Mutating a minibinder against a GntR-type helix-turn-helix protein

The starting design was a 93-residue minibinder that laid its third and fourth helices against an HTH gntR-type domain-containing protein from a Deltaproteobacteria bacterium. Every structure and every verdict on binding here came from computation, not measurement.

Target sequence: MERISLSEWVYFRLKKAIEGGAIKPGTRLMEVHLARKLGVSRTPVREALLRLVSEGCVKWVPFRGFYVRGEKDGGPLGPQGPARRSP

Starting design: GLAEVEREAERIVAEVVPVEAVRRRVRELARSLSDEEIVDRLVDEYQEPVVREALRRGLVSEGDMERWQILLNALAEKHYADVDAVKAELAAQ

Folding the sequences together gives this model.
């Protein structure tokens, strides 16, 4: 029986928060803040962030750090999906 | 090997970031912002001179994500230390 790693635990929490809107597009995700909030070291946080980058939810910006990809960046879905009521 | 990078990053931050100016900013921002928000703002304000010095010393180079993150972490931790110090100062008043 395998337990999920700390990095997987962090990953799922961040992904849920991003997809659910608790963490807004354009938000910088600082390793120090997340480690403090989640009670973990920075290593599993970095691992989770890198996974989110590979999946397109987060971007890493040289000289600036990790950011939630979103409306500012023109992400795949943008800030709002098509919301039309039926005819 | 990354322990040495961490120590040099801490040294750069300590040498470049002006403690008094930062603590003045913290006092101003603490009226309306959380600790996290204050640290974010201060990272933005001081990131450029810290990065410039790190590049000059060869601590970081283009494309080395890990070293860049070590530098950013050192900067953020320094600002948290200043926030903590100011809040202790204000609570004693």
């Amino acid at each position: 029986m395998e337990r999920i790693s700390l990095s997987e635990w962090v990953y799922f929490r961040l992904k849920k928060a991003i997809e659910g809107g608790a963490i807004k597009p354009g938000t910088r995700l600082m390793e120090v803040h997340l480690a403090r909030k989640l009670g973990v070291s920075r290593t599993p946080v970095r691992e989770a962030l890198l996974r989110l980058v590979s999946e397109g939810c987060v971007k890493w910006v040289p000289f600036r750090g990790f950011y939630v990809r979103g409306e500012k960046d023109g992400g795949p879905l943008g800030p709002q999906g098509p919301a039309r009521r039926s005819p | 090997g990354l322990a040495e990078v961490e120590r040099e990053a801490e040294r750069i931050v300590a040498e470049v970031v002006p403690v008094e100016a930062v603590r003045r900013r913290v006092r101003e921002l603490a009226r309306s912002l959380s600790d996290e928000e204050i640290v974010d703002r201060l990272v933005d304000e001081y990131q450029e001179p810290v990065v410039r010095e790190a590049l000059r010393r060869g601590l970081v180079s283009e494309g080395d994500m890990e070293r860049w993150q070590i530098l950013l972490n050192a900067l953020a931790e320094k600002h948290y230390a200043d926030v903590d110090a100011v809040k202790a100062e204000l609570a004693a008043q």

On binder helix 3, Glu36 formed a salt bridge with target Lys37, while Asp40 and Asp44 paired with target Arg28. On helix 4, Met65 nestled against target Leu50, Trp60 and Phe66, and Trp68 against target Trp60 and Phe63. Further along, Asn73 hydrogen-bonded to target Glu31, Glu77 paired with target Arg36 and Arg42, and Tyr80 lay across target Val32, His33 and Arg36. Each variant was compared with the parent sequence, meaning the best design up to that point.

Under the E66D/N73F/Y80L variant, interaction with the target was predicted to be disfavoured. Binder Phe73 and Leu80 still touched the target but could not supply the old hydrogen bonds to its Glu31 and His33, and binder Asp66 found no lasting partner. Trading polar groups for hydrocarbon may have cost more than it returned.

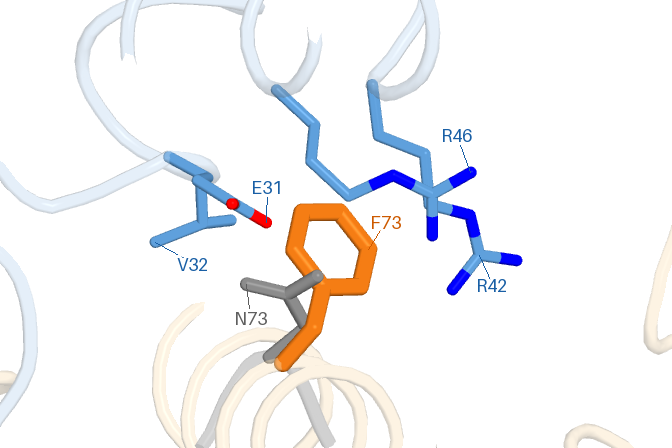
N73F beside target Glu31, Val32, Arg42 and Arg46, with the old side chain gray, the new one orange and target residues blue. Dashes in these pictures mark polar contacts in a single prediction; the text counts only contacts that most of the models share.

The V51K/S61N/N73D variant probably bound more strongly, according to the prediction, and became the parent sequence. Binder Asp73 gave up the hydrogen bond to target Glu31 and sat near its negative charge, but gained a salt bridge to target Arg42. Binder Lys51 leaned on target Phe63 as valine had, and Asn61 grazed the same ring. No single mutation could be credited.

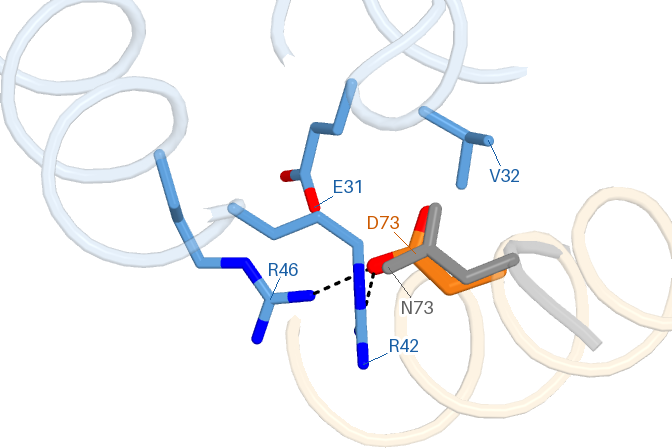
N73D with target Glu31, Val32, Arg42 and Arg46.

Predicted binding after K51W/G63W/D73N was much weaker. The mutations put bulky rings at the contact with target Phe63 and in a binder loop, and removed the charge facing target Arg42. The complex could not be modelled reliably, so contacts offered no explanation.

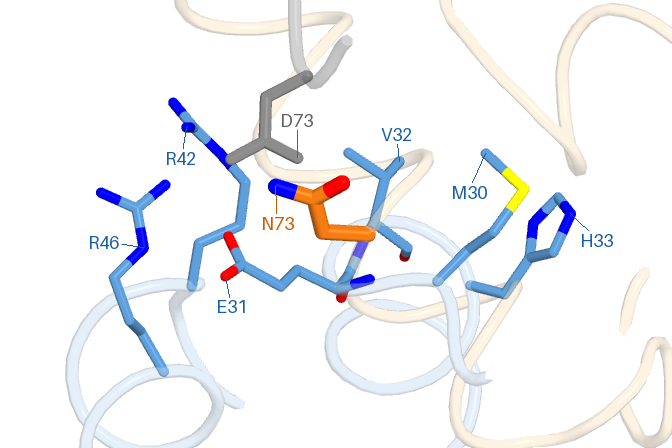
D73N, overlaid on the parent pose, with target Glu31, Val32, Arg42 and Arg46.

Under V39I/V60I/G63Y, the modelled interaction was strongly disfavoured. Binder Ile39 still met target His33, and Ile60 made fuller contact with target Phe63, but binder Gln69 lost its hydrogen bond to target Trp60. The new Tyr63 did not engage the target. A large ring in place of glycine may have strained the binder loop, though the contacts explained little of the drop.

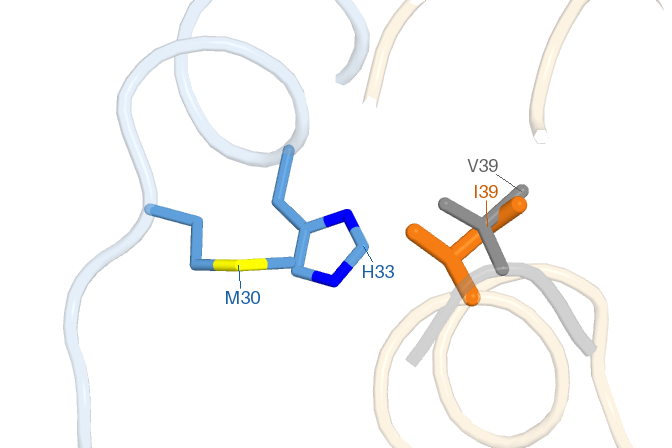
V39I with target Met30 and His33.

The V43S/E66D/A76S variant was predicted to bind far less strongly. Binder Ser43 lost valine's contact with target Met30, and Ser76 set a hydroxyl beside target Val32, both plausibly poor matches for nonpolar partners. Binder Asp66 gained a salt bridge to target Arg46, while Asp40 lost its bridge to target Arg28.

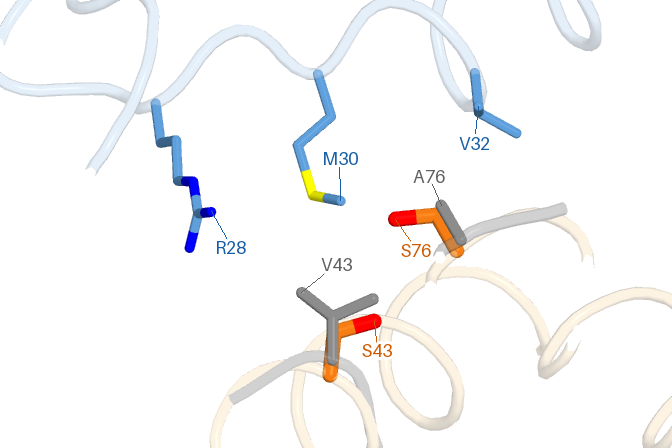
A76S and V43S with target Arg28, Met30 and Val32.

Computed binding after E36L/Q47E/K51R was much weaker. Binder Leu36 could not pair with target Lys37. At binder position 47, hydrogen bonds to target Arg28 and the Phe63 backbone gave way to a salt bridge with that arginine, which binder Asp40 no longer bridged. Binder Arg51 stayed on target Phe63, but Gln69 again lost its bond to target Trp60. The polar losses seemingly outweighed the gain.

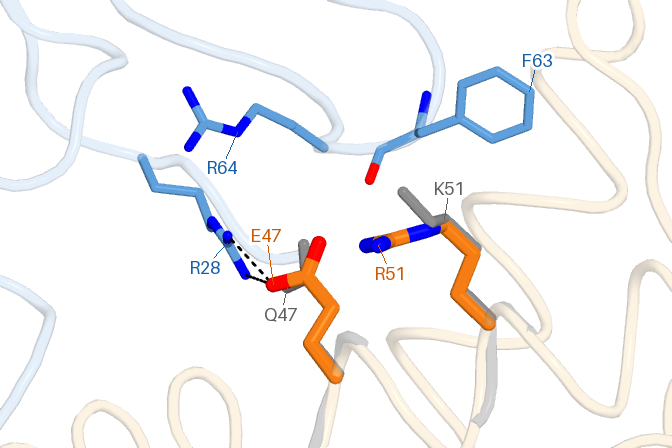
Q47E and K51R with target Arg28, Phe63 and Arg64, the old binder overlaid on the new pose.

Under D40H/L72M/D84E, interaction was expected to be heavily disfavoured. In the parent sequence, Asp40 had paired with target Arg28 and hydrogen-bonded to target His33, while Asp84 paired with target Arg36. Histidine lacks the negative charge that suits arginine, but without a trustworthy structure that explanation remained a guess.

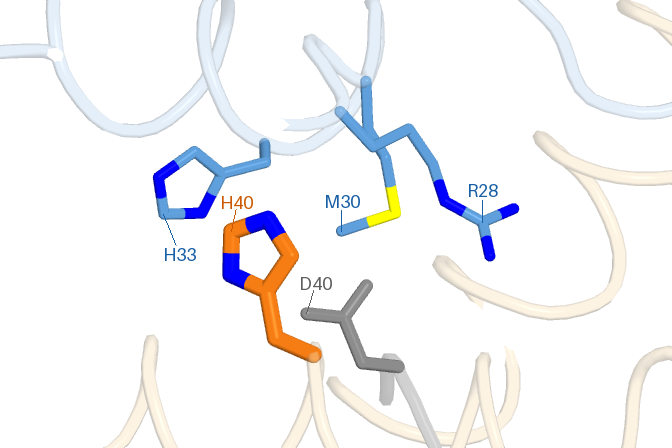
D40H with target Arg28, Met30 and His33.

The S32E/Q47I/G63N variant was predicted to bind more strongly and was carried forward. None of the new side chains held a steady contact, and binder Ile47 actually gave up glutamine's hydrogen bonds. Elsewhere, binder Leu72 settled onto target Met30 and Glu77 regained its salt bridge to target Arg36, although some other packing was lost. The benefit may therefore have been indirect.

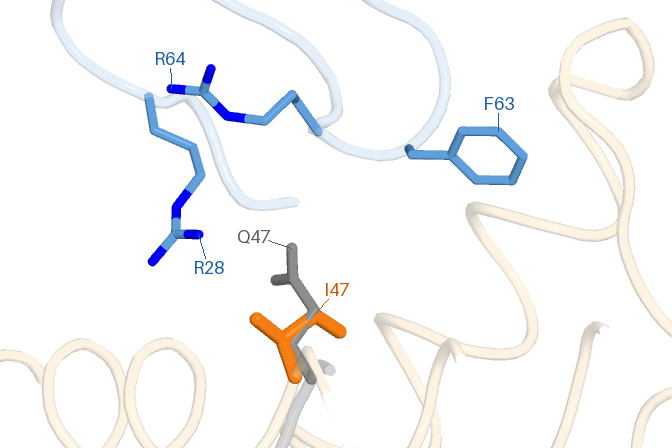
Q47I with target Arg28, Phe63 and Arg64.

Modelled binding after V43P/D73G/E77L was far weaker. Removing binder Asp73 and Glu77 erased their salt bridges to the target's cluster of Arg36, Arg42 and Arg46, and binder Pro43 only brushed target Met30. Proline and glycine also tend to destabilise helices, which may have added to the cost.

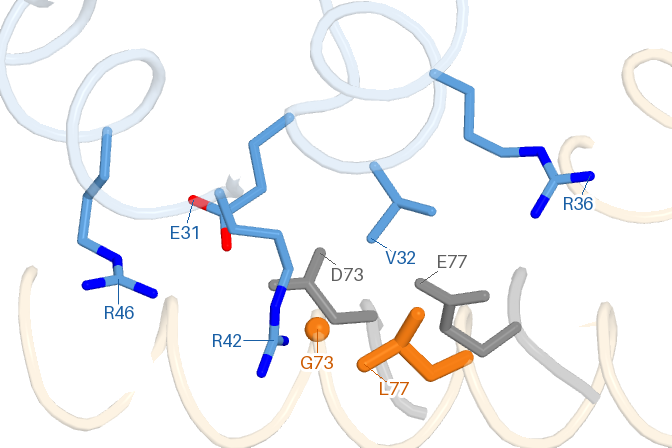
D73G and E77L with target Glu31, Val32, Arg36, Arg42 and Arg46.

Under P49E/E66D/D73N, the computed interaction was favoured, and this variant became the parent sequence. Binder Asn73 surrendered aspartate's salt bridges but restored the hydrogen bond to target Glu31, relieving a close approach of like charges. Binder Asp66 took over the pairing with target Arg46, while Glu49 made no lasting contact. The acid was plausibly better placed this way. Both E66D and D73N had appeared in losing variants, a reminder that a group's outcome need not apply to each member.

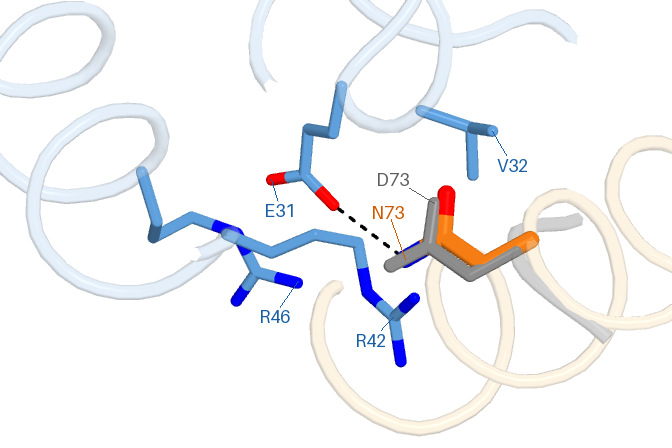
D73N with target Glu31, Val32, Arg42 and Arg46.

The D44P/M65W/Y80R variant was expected to bind much less strongly, and it yielded no dependable binding arrangement. Proline removed an acid facing target Arg28, tryptophan may have crowded the target's Leu50, Trp60 and Phe66, and arginine put positive charge where tyrosine had met target Arg36. Any of these could have been responsible.

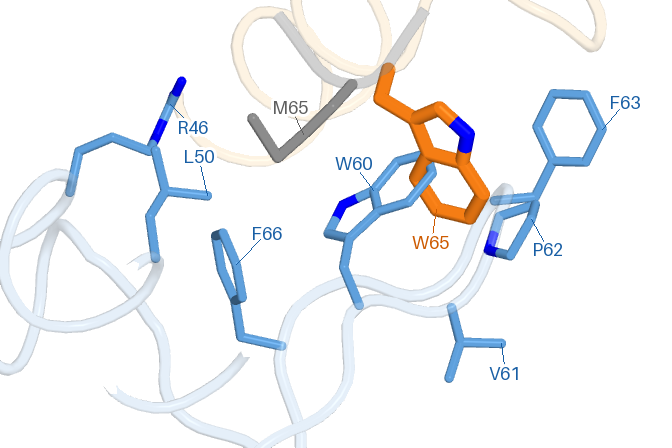
M65W, overlaid on the parent pose, with target Leu50, Trp60, Phe63 and Phe66.

Predicted binding after E36R/D66S/L72K was far weaker. The salt bridges to target Lys37 and Arg46 disappeared. Binder Lys72 exchanged leucine's contact with target Met30 for a hydrogen bond to the target's Arg64 backbone, and came close to target Arg28. Replacing acids and adding bases probably suited this positively charged surface poorly.

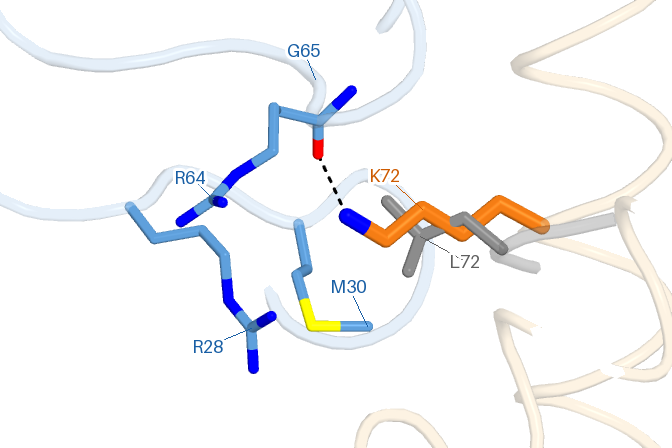
L72K with target Arg28, Met30, Arg64 and Gly65.

Under E36K/D44I/E77D, interaction was predicted to be strongly disfavoured. The binder lost acids that had paired with target Lys37 and Arg28, and the acid reaching target Arg36 and Arg42 was shortened. Poorer charge matching was a likely cause, though the binder's placement was too uncertain to confirm it.

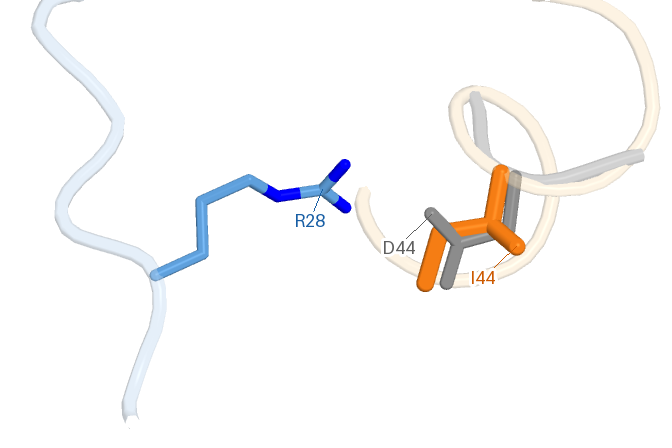
D44I, overlaid on the parent pose, with target Arg28.

The D40K/D66F/D84E variant probably bound less strongly, as modelled. Binder Lys40 merely skimmed target Arg28 and His33, which aspartate had bonded to, and Phe66 rested on target Arg46 without pairing with its charge. Binder Glu84 kept the bridge to target Arg36, so the other two mutations looked more suspect.

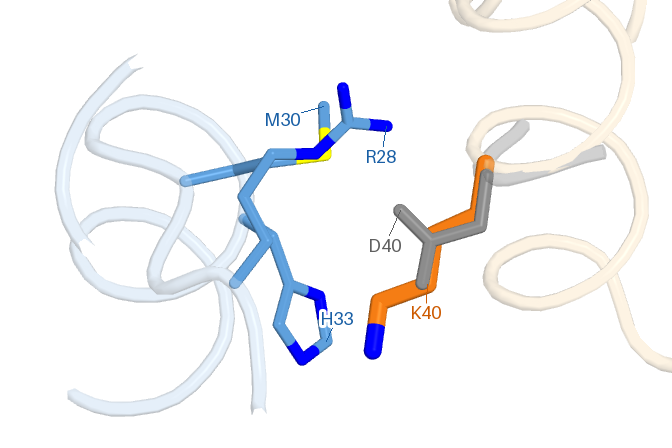
D40K with target Arg28, Met30 and His33.

Computed binding after L72K/E77R/D84S was much weaker. No reliable complex emerged, but in the parent sequence Glu77 and Asp84 had paired with target arginines and Leu72 had covered target Met30. Repulsion from the added positive charges was a reasonable inference.

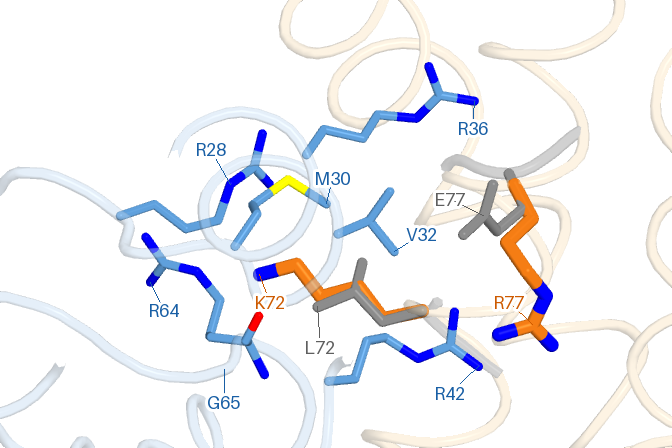
E77R and L72K, overlaid on the parent pose, with target Arg28, Met30, Arg36 and Arg42.

Under W68M/N73Y/A76K, the predicted interaction was heavily disfavoured. The binder lost the ring that had met target Trp60 and Phe63, and gained much larger side chains facing target Glu31 and Val32. Lost packing and crowding were both possible, but no convincing structure was available to distinguish them.

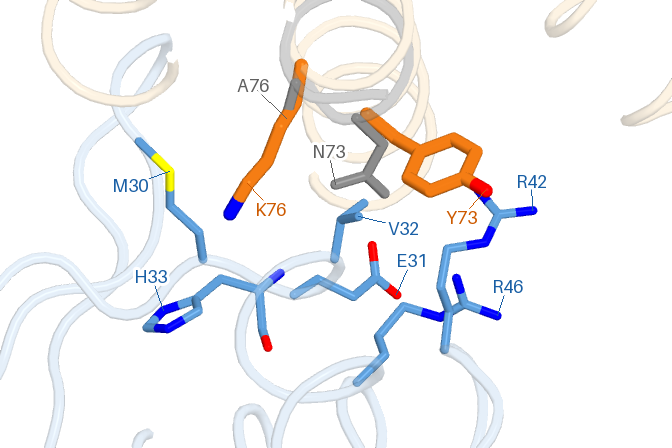
N73Y and A76K with target Glu31, Val32, His33 and Arg42.

The E62R/D66A/A76L variant was predicted to bind about as strongly, and the parent sequence was kept. Binder Arg62 lay against target Pro62 and Phe63 as glutamate had. Binder Ala66 lost the salt bridge to target Arg46, while Leu76 reached beyond target Val32 to its neighbours Met30 and His33. The loss and gain may have cancelled.

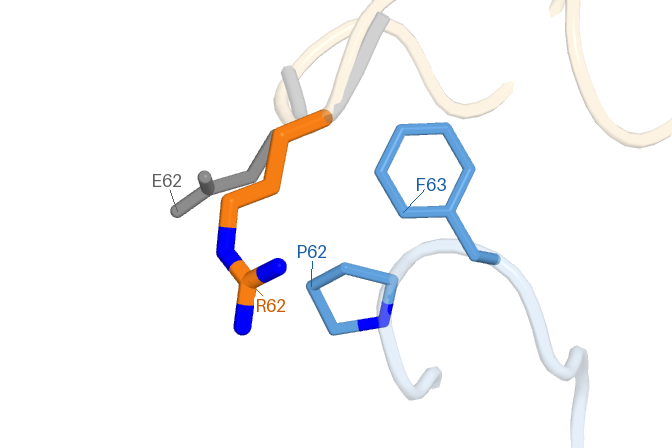
E62R with target Pro62 and Phe63.

The best design overall was thus the one reached with P49E/E66D/D73N. It differed from the start by S32E/Q47I/P49E/V51K/S61N/G63N/E66D, with position 73 back at asparagine. Its interface was modelled with confidence, and its predicted binding was far stronger than that of the starting design.

Final design: GLAEVEREAERIVAEVVPVEAVRRRVRELARELSDEEIVDRLVDEYIEEVKREALRRGLVNENDMDRWQILLNALAEKHYADVDAVKAELAAQ

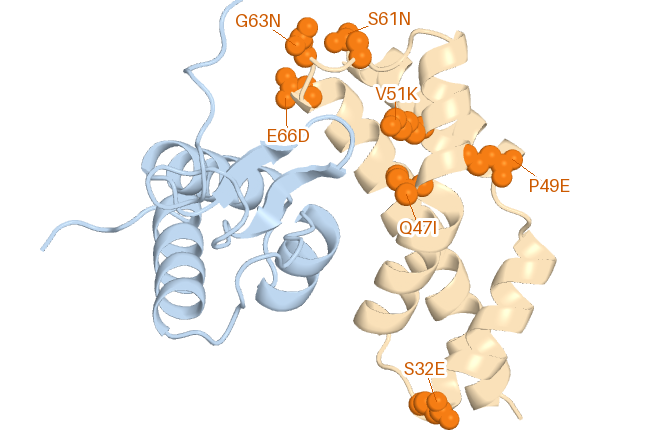
The final complex, with the target pale blue, the binder pale orange and side chains that differ from the start as orange spheres.

For this target, the predictions favoured a binder that met basic residues with acids: Glu36 for target Lys37, Asp40 and Asp44 for target Arg28, Glu77 for target Arg36 and Arg42, and Asp84 for target Arg36. Binder Asp66 suited target Arg46, though one variant did about as well without it. At binder position 73, between target Glu31 and Arg42, asparagine and aspartate each appeared in improved designs.

The favoured designs also kept nonpolar packing: Val43 and Leu72 on target Met30, Met65 and Trp68 on the patch around target Trp60, and Tyr80 across target Val32 and His33. Because mutations came in groups, the warnings are tentative, but the predictions argued against positive charge at binder positions 36, 40, 72 and 77, proline at 43 or 44, and large rings at 63 or 73.